# Mutations in an antibody Fv modelled against a DUF6894 family protein

The target was a DUF6894 family protein from Methylobacterium.

Target sequence: MPRYFFHFRDDHGSLGHVDTVLPDSGAARLAAIKMMGKVLSGEAEKMTLSEMWHLEVVDGAEAPVFALQIHSTSTGRNRRLAN

Starting Fv, numbered sequentially along each of its heavy and light chains: VH: QVQLVQSGAEVKKPGSSVKVSCKASGGSIYFYTVGWVRQAPGQGLEWVGSVAPLIEKTNYARKFQGRVTITADKSSNIAYMELTSLRFEDTAVYYCARGPTPLYRSSPRRPSDGMDVWGQGTTVTVSS VL: QSALTQPPSASGSPGQSVTISCTGTYNNIGGGNSVSWYQQHAGKVPKLMIFEDSARPSGVPDRFSGSKSGNTASLTVSGLQAEDEADYYCSSFDDSSLATVFGGGTKLTVL

The two are predicted to dock like this:
Amino acid sequence: MPRYFFHFRDDHGSLGHVDTVLPDSGAARLAAIKMMGKVLSGEAEKMTLSEMWHLEVVDGAEAPVFALQIHSTSTGRNRRLAN
Amino acid sequence: QVQLVQSGAEVKKPGSSVKVSCKASGGSIYFYTVGWVRQAPGQGLEWVGSVAPLIEKTNYARKFQGRVTITADKSSNIAYMELTSLRFEDTAVYYCARGPTPLYRSSPRRPSDGMDVWGQGTTVTVSS
Amino acid sequence: QSALTQPPSASGSPGQSVTISCTGTYNNIGGGNSVSWYQQHAGKVPKLMIFEDSARPSGVPDRFSGSKSGNTASLTVSGLQAEDEADYYCSSFDDSSLATVFGGGTKLTVL
């Protein structure tokens, strides 16, 4: 069974990486979505939230399999304008 | 930066169990695979198994299957390795270890299996 | 039994180069799985010297180099120094056992 590698980062830098063996790239895509769901759920429990998360999935031959990027956008005030 | 600190030395009788802890500081283990490696006196390094907390995945080396349980607690940032039915040949130093922090610049394209952060080791002695 | 084969010993004089081999099978090194190398001084914890076949962690001097060809990986220590005297282990993921495997270790002596 192929091995897949999952790399996580946010707008502050690298969070880490994990790897696991999965049947195919479809399974790897589903696993990535579930993993990001866990990451976002954990972020909801924090006092300070990141505004960007990125997950990249590659296989054992370093071929890209899937990527997921999530942005949160604040509406309203822009602090740069508070001179 | 990241440090792994293990629980203290243990002396155990044959047939008993040991549970070694591995506490991370300076960074979370949640996004990593934590591996366990042992070294018997005068011998080489031997893989015991691993846990990836985020994906709830454990892997155990075949010779330990059925006797080892590896877990992690996200909130305390501690990984554990429990070995049961201890034998004299289980006498060893047990290490926990974690892979390198990924570089931010771009996604790695190559698989990485290296362990760059190591705990200080826990000596487990099985003696009558 | 070690899944990866290393010579039990190697030696060199200060300033020389020494190469330590690590031979696996098609289930690990020969299947394209990456190789890591660890240095362990007596009574100390292992230290990662090489990962992804040839990459060096920060703080590891460039006189340590790694390479891989077919089933065999090599660690070369150039400009040999007294502090390089240690045990060296290779490791790789094994596709058949779905686990990391280590070599038996090589004791490097600086003469």

All structures and binding outcomes were computational predictions, and none was measured.

## 1. Heavy p.Phe31Tyr and light p.Phe93Val

Heavy Phe31 in CDR-H1 packed against target Phe8, Leu15, Gly16 and Val39, and its backbone hydrogen-bonded to that of target His17. Light Phe93 in CDR-L3 lay against target Arg3. The modelled complex suggested that these mutations greatly loosened binding relative to the starting design. No reliable pose emerged. The tyrosine hydroxyl may have fitted poorly in a nonpolar site, or valine may have been too short to reach Arg3.

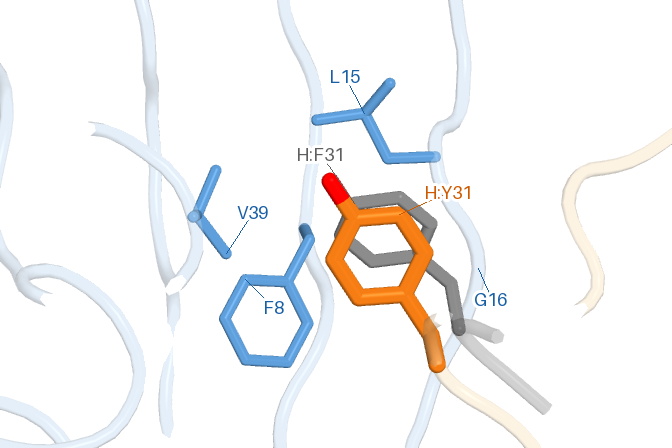
Heavy p.Phe31Tyr beside target Phe8, Leu15, Gly16 and Val39, with the old side chain gray, the new one orange and target residues blue. Each close-up shows one of several predicted models, with close polar atoms joined by dashes; a bond that most other predictions lack is treated as absent in the text.

## 2. Heavy p.Phe31Leu and p.Tyr32Phe

These mutations altered adjacent aromatics: heavy Phe31, at the patch around target Phe8, and heavy Tyr32, along target Leu15, Gly16 and His17. Following the change, the binder was predicted to bind less tightly than the working design, still the starting sequence. It could not be placed with confidence. Leucine preserved hydrophobicity but lacked the flat ring, while phenylalanine lacked the hydroxyl, and either loss could have mattered.

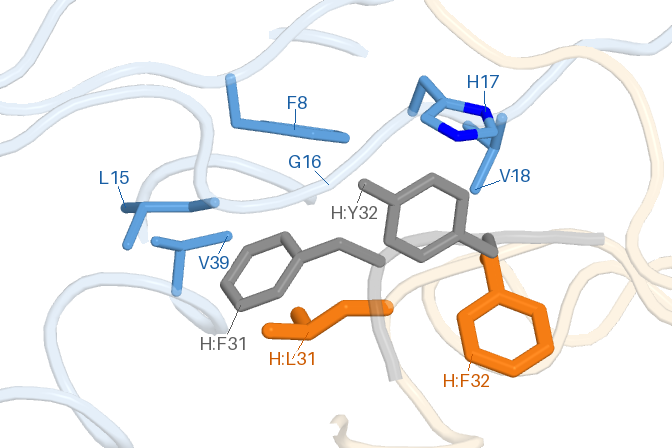
Heavy p.Phe31Leu and p.Tyr32Phe with target Phe8, Leu15 to Val18, and Val39.

## 3. Heavy p.Pro102Arg and p.Arg110Asn

In CDR-H3, heavy Pro102 rested on target Ser14, Gly16 and His17, while heavy Arg110 contacted target Glu62 and hydrogen-bonded to it through the backbone. With both replaced, predicted binding was far down against the working design. The pose was uncertain. A long, charged arginine plausibly did not fit where compact proline had met the strand, and asparagine removed a positive charge near Glu62.

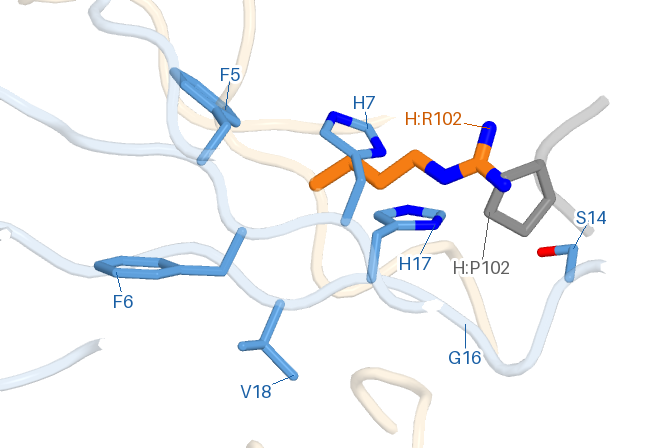
Heavy p.Pro102Arg laid onto the earlier pose, near target Ser14, Gly16 and His17.

## 4. Heavy p.Ala52Val and p.Arg109Asp

Heavy Ala52 in CDR-H2 touched target Val18, and heavy Arg109 in CDR-H3 lay against target Glu62. Computed binding after these mutations was much worse than that of the working design. No dependable complex was obtained. Aspartate may have been repelled by the acidic region around target Asp59 and Glu62, although crowding by valine could not be excluded.

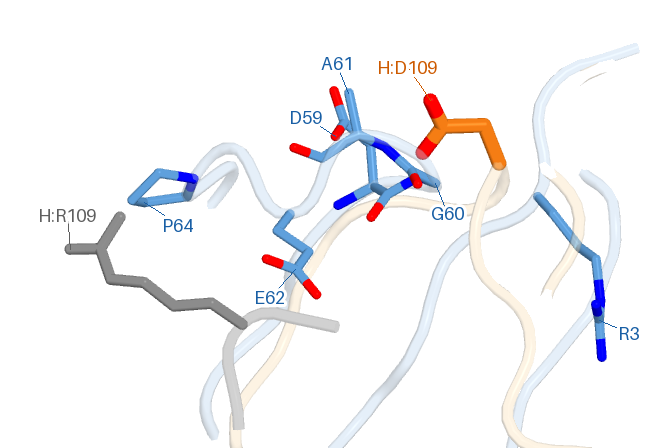
Heavy p.Arg109Asp laid onto the earlier pose, near target Asp59, Glu62 and Pro64.

## 5. Heavy p.Tyr32His and p.Arg109Pro

Heavy Tyr32 covered the target strand from Leu15 to His17, and heavy Arg109 contacted the loop residue Glu62. Modelling indicated that this pair weakened binding sharply compared with the working design. The binder had no well-defined placement. Histidine offered a smaller, more polar ring, and proline both removed a charge and constrained the CDR-H3 backbone, so either might have been responsible.

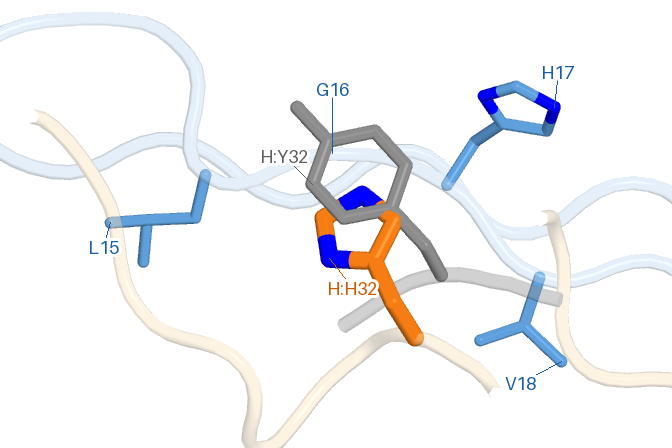
Heavy p.Tyr32His with target Leu15, Gly16, His17 and Val18.

## 6. Heavy p.Ala52Val and p.Leu54Pro

Heavy Ala52 met target Val18. Heavy Leu54 packed between target Phe8 and the helix residues Met35 and Lys38, with a backbone hydrogen bond to Lys38. After these mutations, the binder was expected to hold the target less tightly than the working design.

Val52 still touched Val18. Pro54 retained Phe8, Met35 and the hydrogen bond, but traded packing on Lys38 for Val18, and may have filled the site less well. Because valine allowed a pose here, the charge reversal became the likelier problem in design 4.

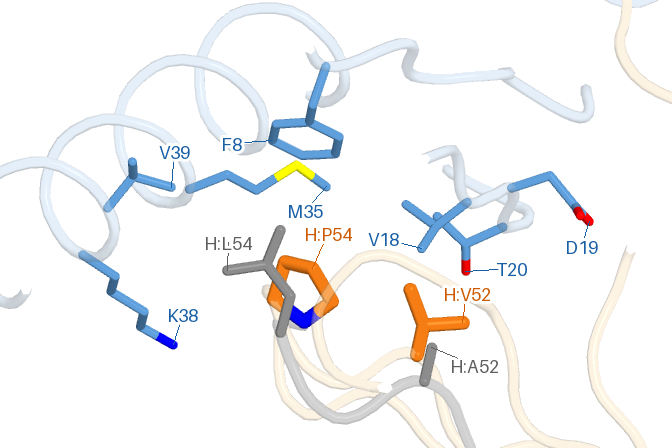
Heavy p.Ala52Val and p.Leu54Pro with target Phe8, Val18, Met35 and Lys38.

## 7. Heavy p.Phe31Ile and light p.Phe93Gln

Heavy Phe31 occupied the patch formed by target Phe8, Leu15, Gly16 and Val39, and light Phe93 contacted target Arg3. With both rings replaced, modelled binding fell far below that of the working design. No credible pose was found. Branched isoleucine may have fitted poorly against the strand, and glutamine offered arginine no aromatic face. Every replacement of Phe31 had scored poorly, though always alongside another mutation.

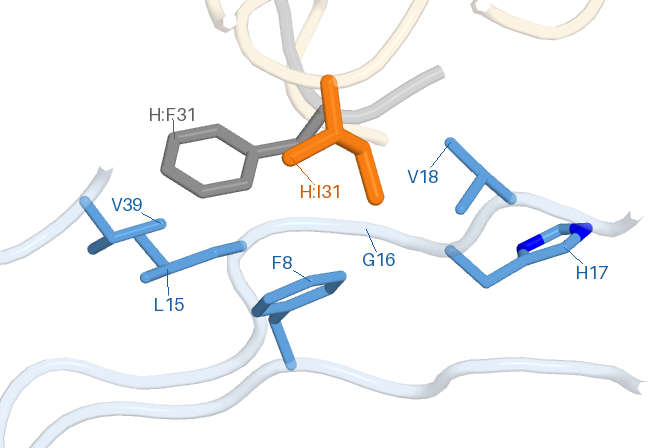
Heavy p.Phe31Ile with target Phe8, Leu15 to Val18, and Val39.

## 8. Heavy p.Leu54Met and p.Pro100Leu

Heavy Leu54 sat against target Phe8, Met35 and Lys38, while the backbone of heavy Pro100 in CDR-H3 hydrogen-bonded to target His17. Predicted binding of this variant was worse than that of the working design. Its position on the target was unresolved. Both new residues were more flexible, and losing proline may have relaxed the loop geometry that presented the backbone to His17.

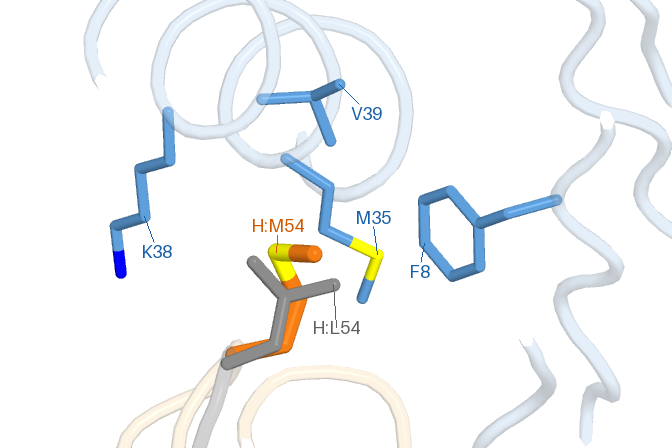
Heavy p.Leu54Met with target Phe8, Met35, Lys38 and Val39.

## 9. Heavy p.Leu54Ile and p.Pro108Arg

Heavy Leu54 contacted target Phe8, Met35 and Lys38, whereas heavy Pro108 in CDR-H3 only grazed target Val58. The modelled complex suggested that these mutations tightened binding, and the variant became the working design.

Ile54 packed against Phe8, Val18 and Met35 and kept the backbone hydrogen bond to Lys38. Arg108 formed a salt bridge with target Glu62, which heavy Arg109 no longer touched. Heavy Ile55 also gained contact with target Phe6, and light Leu98 with target Val21. A closer hydrophobic fit, a positive charge near the acidic loop, or both could have explained the gain.

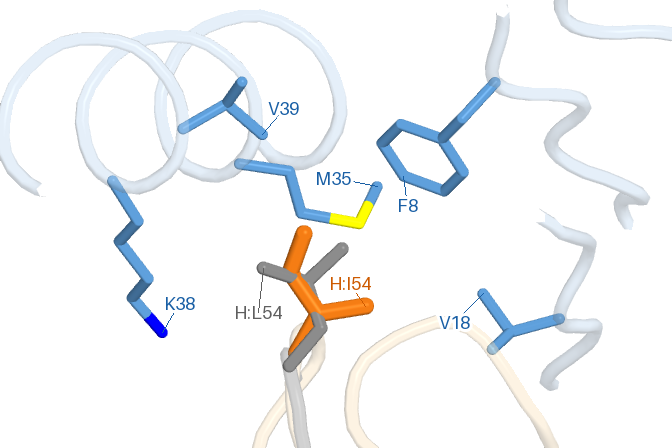
Heavy p.Leu54Ile with target Phe8, Val18, Met35, Lys38 and Val39.

## 10. Heavy p.Ile54Leu and p.Arg108Val

Heavy Ile54 packed against target Phe8, Val18 and Met35, and heavy Arg108 paired with target Glu62. Following these mutations, the binder was predicted to bind less tightly than the working design.

Leu54 contacted target Phe8, Lys38 and Val39 but not Val18 or Met35, and Val108 made no lasting contact. The hydrogen bond from heavy Pro100 to target His17 also disappeared, and new contacts by heavy Arg109 and Pro111 apparently did not compensate. This supported Ile54 and Arg108 as a pair without separating their contributions.

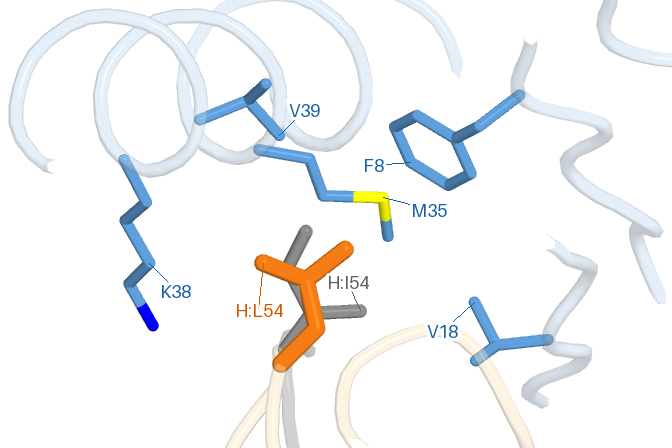
Heavy p.Ile54Leu with target Phe8, Val18, Met35, Lys38 and Val39.

## 11. Heavy p.Glu56Asn and p.Asp113Asn

Heavy Glu56 formed a salt bridge with target Lys38. Heavy Asp113 formed another with target Arg3, while lying near the like-charged target Asp19. With both acids neutralized, computed binding was down against the working design.

Neither asparagine contacted the target consistently. The heavy Arg108 salt bridge and heavy Pro100 hydrogen bond were also lost. The original charge pairs together probably outweighed any repulsion from Asp19.

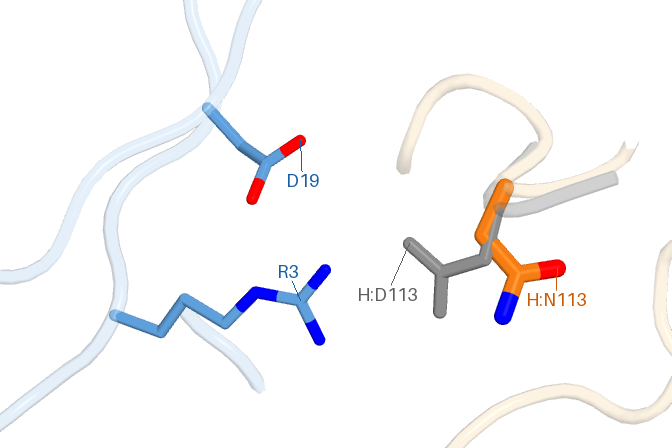
Heavy p.Asp113Asn with target Arg3 and Asp19.

## 12. Heavy p.Ile55Ser and light p.Leu98Phe

Heavy Ile55 in CDR-H2 packed against target Phe6, Val18, Thr20 and Met35, and light Leu98 touched target Val21. Expected binding after these mutations was far worse than that of the working design. The prediction gave no trustworthy pose. Small, polar serine probably left a largely hydrophobic surface uncovered, and the bulkier phenylalanine may have crowded Val21.

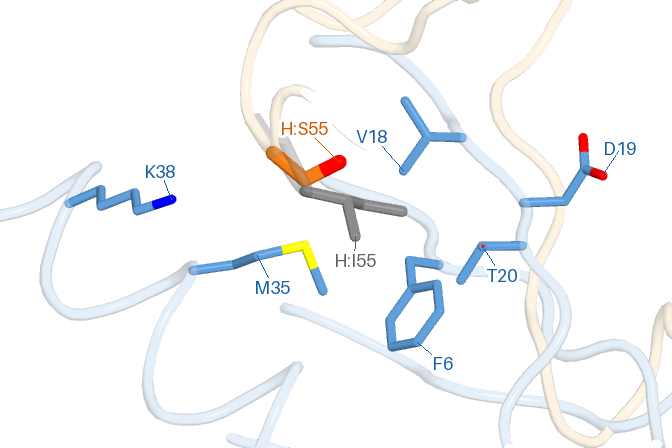
Heavy p.Ile55Ser laid onto the earlier pose, near target Phe6, Val18, Thr20 and Met35.

## 13. Heavy p.Tyr104Ala and p.Ser107Pro

In CDR-H3, heavy Tyr104 only brushed target Arg9 and Glu56, and heavy Ser107 had no persistent contact. Modelling indicated that these mutations strengthened binding, and both were carried into the working design.

Ala104 touched target Gly13 and made a backbone hydrogen bond to Arg9, while Pro107 packed against target Arg9 and Glu56. Removing a bulky ring and stiffening the loop may have let it settle closer to the sheet. Heavy Arg108 and Arg110 lost salt bridges to target Glu62, and heavy Ile55 lost contact with target Phe6, so those interactions appeared dispensable.

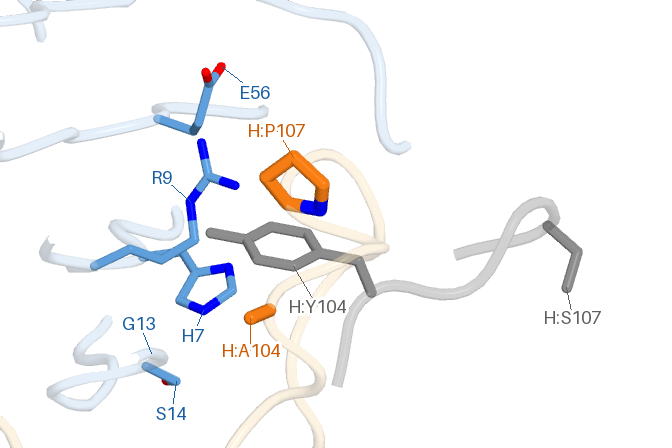
Heavy p.Tyr104Ala and p.Ser107Pro near target Arg9, Gly13 and Glu56, with the old binder laid onto the new pose.

## 14. Heavy p.Ile55Leu and light p.Phe93Tyr

Heavy Ile55 contacted target Val18, Thr20 and Met35, and light Phe93 lay against target Arg3. Following these mutations, the binder was predicted to bind more tightly, and it replaced the working design.

Leu55 kept the earlier contacts and also reached target Asp19, while Tyr93 remained against Arg3. Leucine's different branching may have matched the strand better, and tyrosine preserved an aromatic face suited to arginine. Neither mutation was tested alone.

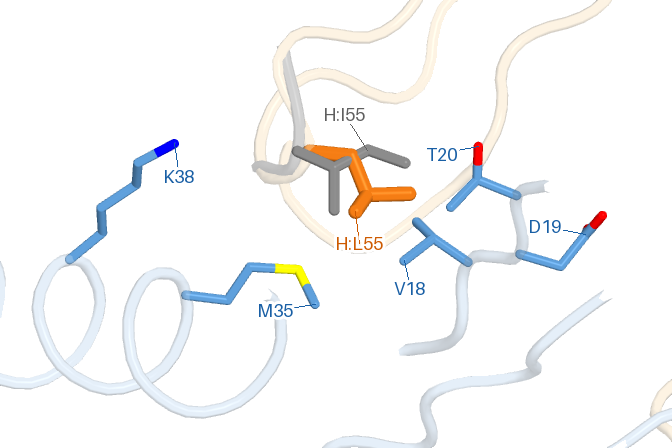
Heavy p.Ile55Leu with target Val18, Asp19, Thr20, Met35 and Lys38.

## 15. Heavy p.Tyr32Phe and p.Ala104Tyr

Heavy Tyr32 packed along target Leu15, Gly16 and His17, whereas heavy Ala104 no longer made a stable contact in the working design. With these mutations, predicted binding dropped far below that of the working design.

Phe32 only skimmed target His17 and Val18, and Tyr104 found no steady partner. Heavy Phe31 and Pro102 both lost contact with target Gly16, although heavy Lys57 gained a hydrogen bond to target Thr20. The Tyr32 hydroxyl may have helped seat the binder on this strand, consistent with design 2, but the restored bulk at position 104 could also have disturbed CDR-H3.

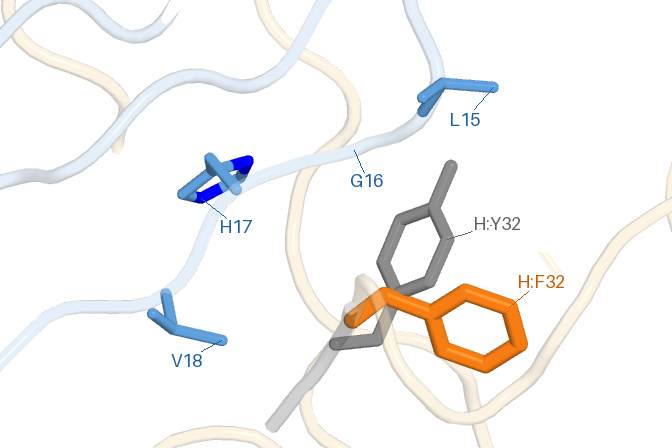
Heavy p.Tyr32Phe with target Leu15, Gly16, His17 and Val18.

## The final design and the target's preferences

Design 14 was best overall, with a confidently modelled interface and far better predicted binding than the start. It carried heavy p.Leu54Ile, p.Ile55Leu, p.Tyr104Ala, p.Ser107Pro and p.Pro108Arg, together with light p.Phe93Tyr.

Final sequence: VH: QVQLVQSGAEVKKPGSSVKVSCKASGGSIYFYTVGWVRQAPGQGLEWVGSVAPILEKTNYARKFQGRVTITADKSSNIAYMELTSLRFEDTAVYYCARGPTPLARSPRRRPSDGMDVWGQGTTVTVSS VL: QSALTQPPSASGSPGQSVTISCTGTYNNIGGGNSVSWYQQHAGKVPKLMIFEDSARPSGVPDRFSGSKSGNTASLTVSGLQAEDEADYYCSSYDDSSLATVFGGGTKLTVL

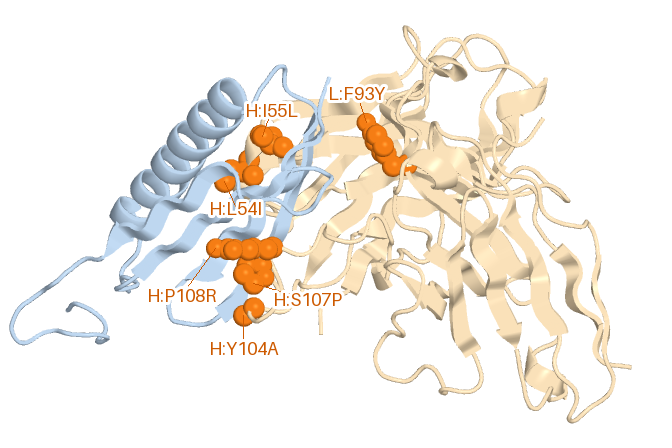
The final complex, with the target pale blue, the binder pale orange and side chains that differ from the start as orange spheres.

Because mutations came in pairs, preferences at single positions remained inferences. The predictions favored covering the target strand from Ser14 to His17 with heavy Phe31, Tyr32 and Pro102, supported by backbone hydrogen bonds from heavy Phe31 and Pro100 to His17. The neighboring hydrophobic surface of target Phe8, Val18 and Met35 suited branched aliphatic residues, with heavy Ile54 and Leu55 beside a small Ala52.

Around this core, the models favored acidic heavy Glu56 and Asp113 opposite target Lys38 and Arg3, an aromatic at light position 93 against Arg3, and light Leu98 against target Val21. In CDR-H3 they favored a small residue at 104, proline at 107 and arginines at 108 to 110. In the final complex, Arg108 packed against target Val58 and Pro64, and Arg110 against target Phe5, Gly60 and Glu62, without a salt bridge from either.

The predictions argued against replacing the CDR-H1 aromatics or heavy Pro100 and Pro102, putting a small polar residue at heavy position 55, neutralizing both acids, or bringing negative charge near target Glu62.